Client: My target is the ribonuclease VapC: MKYLVDTNVWLELLLDRERAESVRAFLDHHAGHDLALTEFSLYPIGLILTRLDKGVLFAEFIHDVFLNAGVRRLVLDAEHLSRIPAVMSQFHLDFDDAYQYVAAEAHDLVLVSFDADFDRTERGRSTPEQVVKRPSEEA
My starting design is an 87-residue minibinder: MSREDRELLERLLRRLAEIAERAARRGPLAEFAAWMAARGFAERLRARGILAEFVRGIRRSRSPALREFFERYRRRRRAFGEPDDEE

A model of the two together, with the target as the first chain:
């Protein structure tokens, strides 16, 4: 695992938003086993897609990303969860962003996100475009 | 069809062929990304009333990868209970 892909990156692709092409290029250049997403990201993705009457797209997303591509699903244990309030205070992040930061820190992952709030953090973030330059190959 | 529609159609056909060619050589994550591109292109063209021209353009494509990709995409949509894009 090398990259934790943030909720907003998946949604940009799934909803065919303005930057969807950059997300596609990123996915095209990386192996699924190098990518992770948190269980926490799945809830807003599922909620948004089902509210838009796109529940089938959510099922396709789960099947392709986890079952076919082998993207890693991350769940924080209680010890890591307990660190979230301190991270929120330290970097002025909301709970959602602090969760993702703790997950990236715990697994030493590069956070891939469109959210500039992570630029306040020690680990920062990369955009999908920034990480397309070097394919993630560890064979 | 209008000039703008024809230009959009030709651009999306060319782009999807490029995506399909790469996906054929990359693996499941690239295939997923290609599904999302095809879905988005189809929705944009349906909104303009030219989806049928898109499907015909795919079937006439000189790219075997694009034609094979589209057949997998159609089968997948049927498997998930979604409407056929030919409508």
């Amino acid at each position: 695992m090398k990259y934790l892909v943030d909720t907003n990156v998946w949604l940009e692709l799934l909803l065919d938003r303005e930057r969807a092409e950059s997300v596609r290029a990123f996915l095209d250049h990386h192996a699924g086993h190098d990518l992770a997403l948190t269980e926490f990201s799945l809830y807003p993705i599922g909620l948004i897609l089902t509210r838009l009457d796109k529940g089938v797209l959510f099922a396709e997303f789960i099947h392709d990303v986890f079952l076919n591509a082998g993207v890693r699903r991350l769940v924080l244990d209680a010890e890591h969860l307990s660190r979230i309030p301190a991270v929120m205070s330290q970097f002025h992040l909301d709970f959602d962003d602090a969760y993702q930061y703790v997950a990236a820190e715990a697994h030493d992952l590069v956070l891939v996100s469109f959210d500039a709030d992570f630029d306040r953090t020690e680990r920062g973030r990369s955009t999908p475009e920034q990480v397309v330059k070097r394919p993630s190959e560890e064979a | 069809m209008s000039r703008e529609d024809r230009e959009l159609l030709e651009r999306l056909l060319r782009r999807l062929a490029e995506i399909a060619e790469r996906a054929a050589r990359r693996g499941p994550l690239a295939e997923f990304a290609a599904w999302m591109a095809a879905r988005g292109f189809a929705e944009r063209l349906r909104a303009r009333g030219i989806l049928a021209e898109f499907v015909r353009g795919i079937r006439r494509s000189r790219s075997p990868a694009l034609r094979e990709f589209f057949e997998r995409y159609r089968r997948r949509r049927r498997a998930f209970g979604e409407p056929d894009d030919e409508e």
What does the site look like?

Consultant: It combines a hydrophobic patch, including target Leu13, Leu27, Phe61 and Val65, with charged target residues such as Glu21, Arg24, Asp28, Glu60 and Asp64. The binder lays its second helix across the patch, with further contacts from its first and fourth helices. Every structure and binding effect here is computed, not measured.

Client: Taking that design as the reference, do lysine in place of Leu29, tyrosine in place of Phe32 and histidine in place of Gly40 push the binder's affinity up or down?

Consultant: Far down, by prediction. Binder Leu29 and Phe32 rest on the hydrophobic patch, while Gly40 only grazes target Asp16. The candidate cannot be placed reliably on the target. Polar groups plausibly suit that patch poorly, but no single change can be blamed.

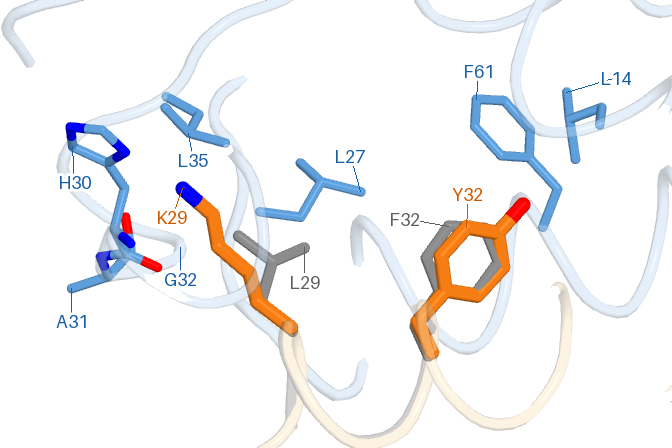
Tyrosine in place of Phe32 and lysine in place of Leu29, overlaid on the reference pose near target Leu27, Leu35 and Phe61, with old side chains gray, new ones orange and target residues blue. Dashes in these pictures mark polar contacts in a single prediction; a bond that most other predictions lack is treated as absent in the text.

Client: Is asparagine in place of Arg26 likely to strengthen binding?

Consultant: No, it is predicted to be about neutral, so the reference stays. This loop arginine hydrogen-bonds to the backbone of target Asp28, which asparagine hardly reaches. That bond seems dispensable.

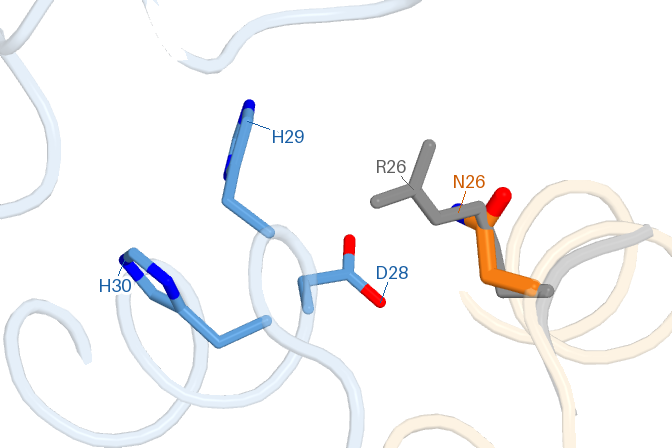
Asparagine in place of Arg26, beside target Asp28, His29 and His30.

Client: Where does a candidate with asparagine in place of Arg39, methionine in place of Arg76 and tyrosine in place of Phe80 stand?

Consultant: Far behind the reference in predicted binding. Binder position 39 nearly lets go of target Leu57, position 76 trades its salt bridge with target Asp64 for packing against Glu60, and the tyrosine loses target Glu60 and His63. The missing bridge may matter, though it isn't isolated.

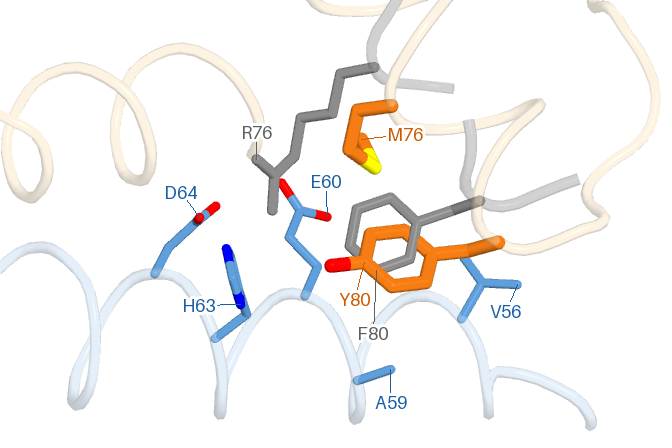
Tyrosine in place of Phe80 and methionine in place of Arg76, near target Val56, Glu60 and Asp64.

Client: I'd welcome your opinion on whether arginine in place of Trp35, with tyrosine in place of Phe80, moves affinity up or down.

Consultant: Up, in the prediction, and this becomes the reference. The tryptophan only brushes target Asp64, whereas arginine forms a salt bridge with it. The tyrosine keeps target Val56, Ala59 and Glu60 but loses His63. I suspect the new charge pair helps, although the changes arrive together.

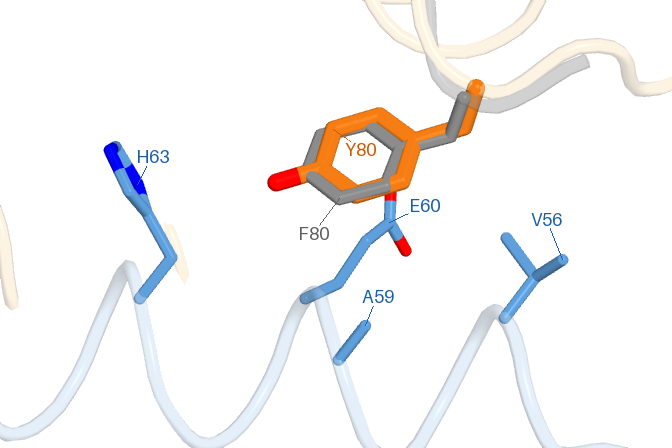
Tyrosine in place of Phe80, with target Val56, Ala59, Glu60 and His63.

Client: Is glutamate in place of Ile19 likely to tighten binding?

Consultant: Yes, a gain is predicted, and it carries forward. Isoleucine on the first helix simply leans against target Arg24. Glutamate keeps that contact and adds a salt bridge, while binder Ala37 and Phe41 also settle against that arginine. This apparently outweighs the like charge of nearby target Asp28.

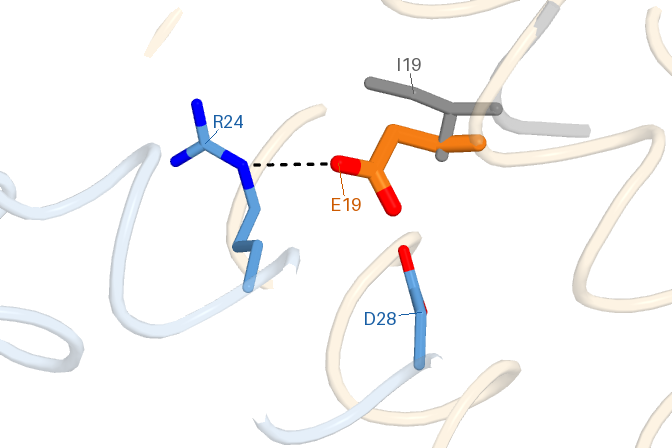
Glutamate in place of Ile19, near target Arg24 and Asp28.

Client: Where does lysine in place of Glu82 stand against that new reference?

Consultant: Behind it in predicted binding. The loop glutamate touches target Val56 and lies near target Glu60, so reversing its charge looks attractive. But lysine finds no lasting partner, and losing the packing may cost more than relieving the repulsion gains.

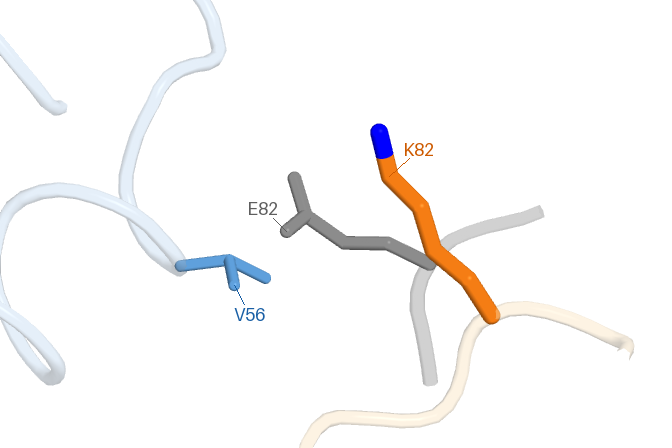
Lysine in place of Glu82, with target Val56.

Client: Which way does lysine in place of Phe32 push affinity?

Consultant: Sharply down, as modelled. The ring nestles among target Leu13, Leu27, Phe61, Asp64 and Val65, and with lysine no dependable binding arrangement emerges. Burying a charge among mostly oily side chains is probably too costly, even with an aspartate nearby.

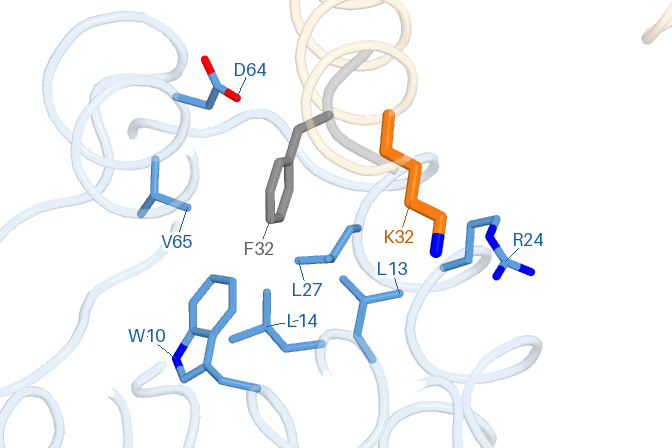
Lysine in place of Phe32, with target Leu13, Leu27, Asp64 and Val65.

Client: Would glutamate in place of Ala37 strengthen binding?

Consultant: No, it is predicted to weaken it greatly. Both residues touch target Arg24, but the new glutamate makes no salt bridge, and binder Glu19 loses its own bridge and packing there. The larger side chain seems to disrupt an existing pairing.

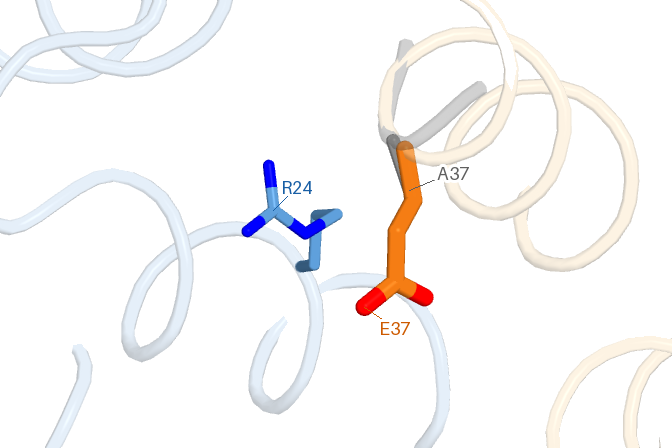
Glutamate in place of Ala37, beside target Arg24.

Client: How does a candidate with valine in place of Glu19, lysine in place of Arg35 and methionine in place of Phe41 compare?

Consultant: Its computed binding falls behind the reference. Binder positions 19 and 41 both lose hold of target Arg24. Lysine bridges only to target Asp64, where arginine in this reference also reaches Glu60. Any of these losses could contribute.

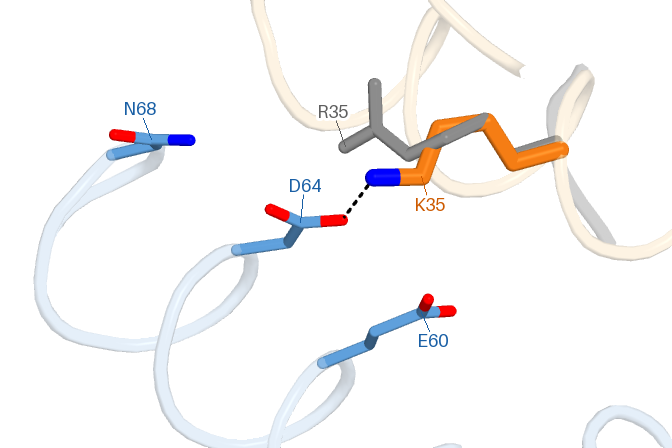
Lysine in place of Arg35, near target Glu60, Asp64 and Asn68.

Client: Does affinity rise or fall with lysine in place of Arg15, arginine in place of Ala52 and alanine in place of Gly57?

Consultant: It is predicted to rise, and all three join the reference. Lysine preserves the salt bridge with target Glu21, while the other positions, on the third helix, have no stable contact before or after. Alanine generally suits helices better than glycine, but the contacts don't explain this gain.

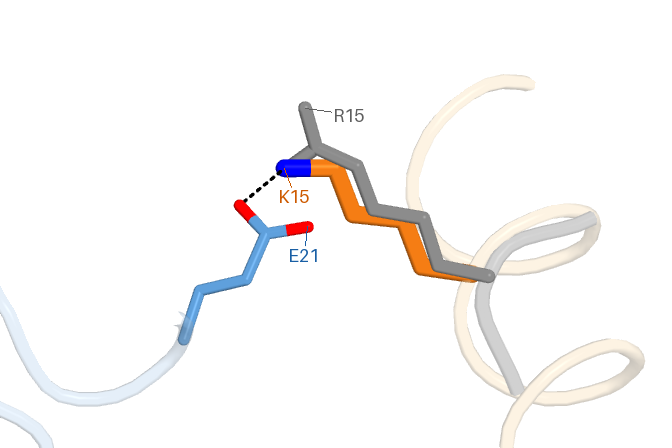
Lysine in place of Arg15, beside target Glu21.

Client: Is arginine in place of Glu10 likely to help binding?

Consultant: No, the expected effect is about neutral, and the glutamate stays. Neither side chain engages the target steadily from this first-helix position, which probably explains why reversing the charge matters so little.

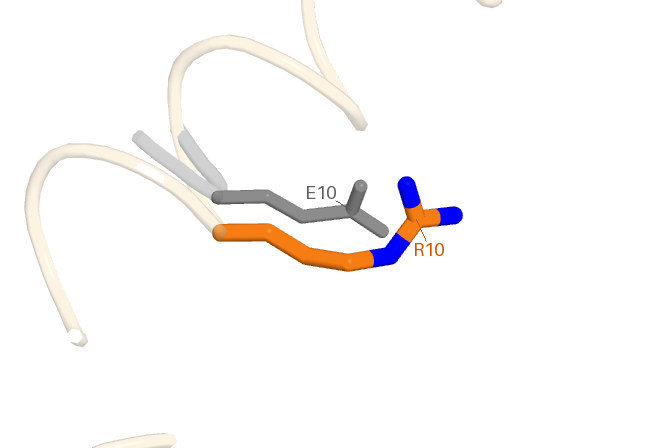
Arginine in place of Glu10, with no target residue close enough to draw.

Client: Where does asparagine in place of Tyr80 leave us?

Consultant: About level with the reference in predicted binding, so tyrosine remains. Asparagine keeps target Val56 but gives up Ala59 and Glu60. The ring appears unnecessary, which hints that binder Arg35 drives the earlier paired gain.

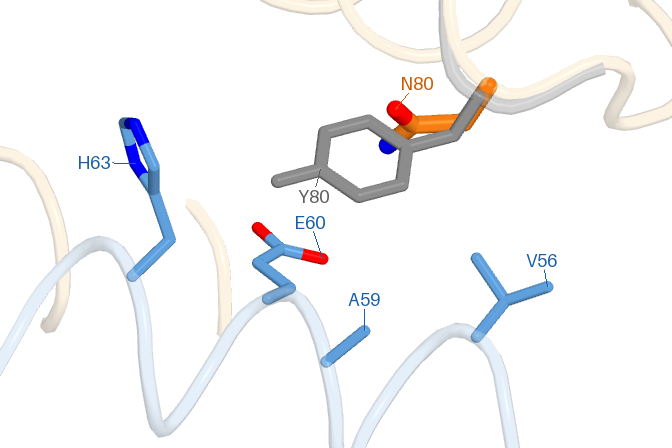
Asparagine in place of Tyr80, near target Val56, Ala59 and Glu60.

Client: Does asparagine in place of Phe32 send affinity up or down?

Consultant: A long way down, the prediction says. The ring's contacts with the hydrophobic patch give way to a binder with no convincing placement. Asparagine is uncharged, so the trouble at this position seems to extend beyond charge to polarity and fit.

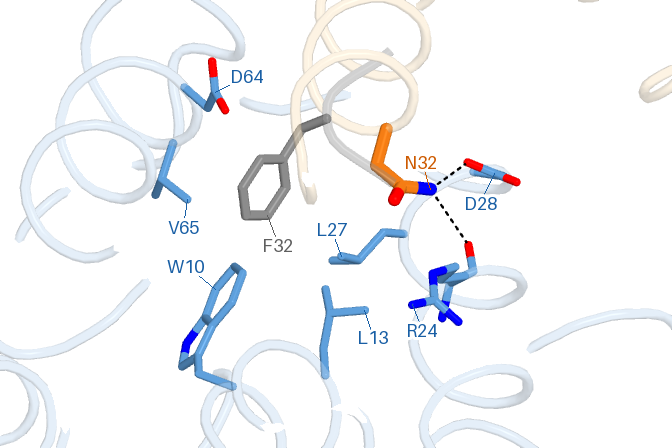
Asparagine in place of Phe32, with target Leu13, Leu27 and Val65.

Client: Are tyrosine in place of Lys15, tyrosine in place of Arg26 and histidine in place of Pro28 likely to strengthen binding?

Consultant: No, they are expected to weaken it. Binder Tyr15 exchanges the salt bridge to target Glu21 for packing and a hydrogen bond to target Arg24, while binder Glu19 loses that arginine. Binder Tyr26 merely skims target Asp28, and histidine retains proline's contacts with target Asn68 and Ala69. Competition for the arginine is one possible cause.

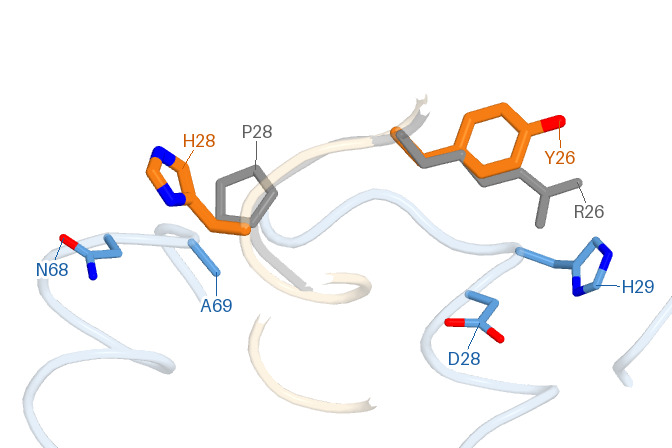
Histidine in place of Pro28 and tyrosine in place of Arg26, near target Asp28, Asn68 and Ala69.

Client: Where do phenylalanine in place of Leu29, aspartate in place of Glu43 and arginine in place of Tyr80 put the binder?

Consultant: Far behind the reference in modelled binding. Phenylalanine keeps target Leu27, Leu35 and Ala69 but loses Gly32, and neighbouring binder Pro28 slips off target Ala69. Aspartate still bridges to target Lys54, while arginine abandons the tyrosine's contacts. Crowding at position 29 or detachment at 80 could be responsible.

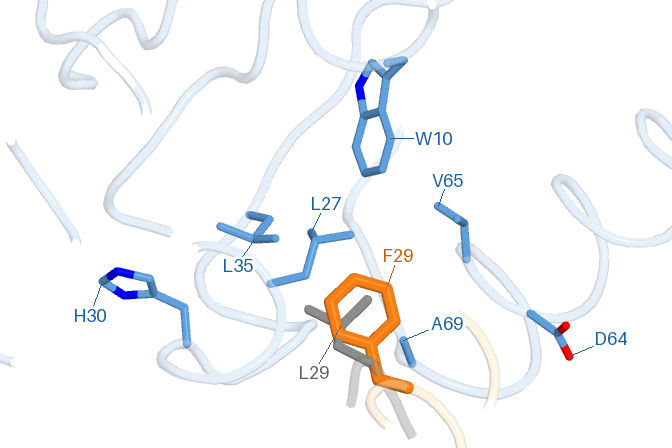
Phenylalanine in place of Leu29, among target Leu27, Leu35 and Ala69.

Client: Which way does affinity go with arginine in place of Glu18, leucine in place of Phe32 and glutamate in place of Ala47?

Consultant: Down, by prediction. Binder positions 18 and 47 make no lasting contact either way. Leucine reaches target Leu27 and Asp64 but misses Leu13, Phe61 and Val65, and binder Glu43 loses its bridge to target Lys54. Leucine plausibly underfills the patch, though its effect isn't isolated.

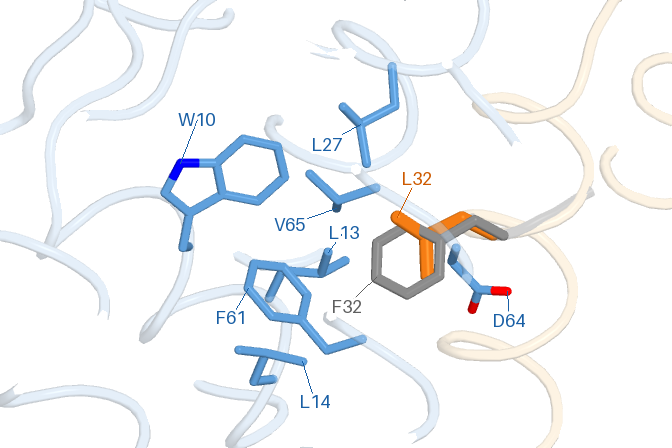
Leucine in place of Phe32, with target Leu13, Leu27, Phe61 and Val65.

Client: Which design comes out best overall?

Consultant: The one carrying Lys15, Glu19, Arg35, Arg52, Ala57 and Tyr80. It is predicted to bind far better than the start, with a confidently modelled interface: MSREDRELLERLLRKLAEEAERAARRGPLAEFAARMAARGFAERLRARGILREFVRAIRRSRSPALREFFERYRRRRRAYGEPDDEE

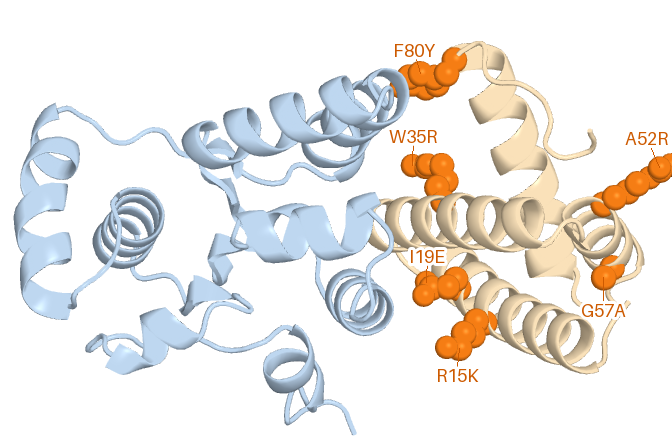
The whole final complex, with the target pale blue, the binder pale orange and side chains that differ from the start as orange spheres.

Client: So what does this target want from a binder?

Consultant: The predictions favor a hydrophobic centre on the second helix, with binder Phe32 filling the patch, supported by Leu29 and Met36. Around it they favor complementary charges: binder Glu19 against target Arg24, binder Arg35 and Arg76 against target Asp64, and a positive residue at binder position 15 against target Glu21. Of those pairings, only Glu19 has the support of a gain from a lone change. Binder positions 26 and 80 each tolerate asparagine.

They argue against polar or smaller replacements for binder Phe32, and against lysine at 82. They also favor keeping binder Ala37 and avoiding neighbours that disturb the salt bridge to target Arg24. An opposite charge nearby seems to help only when it can actually form the pair.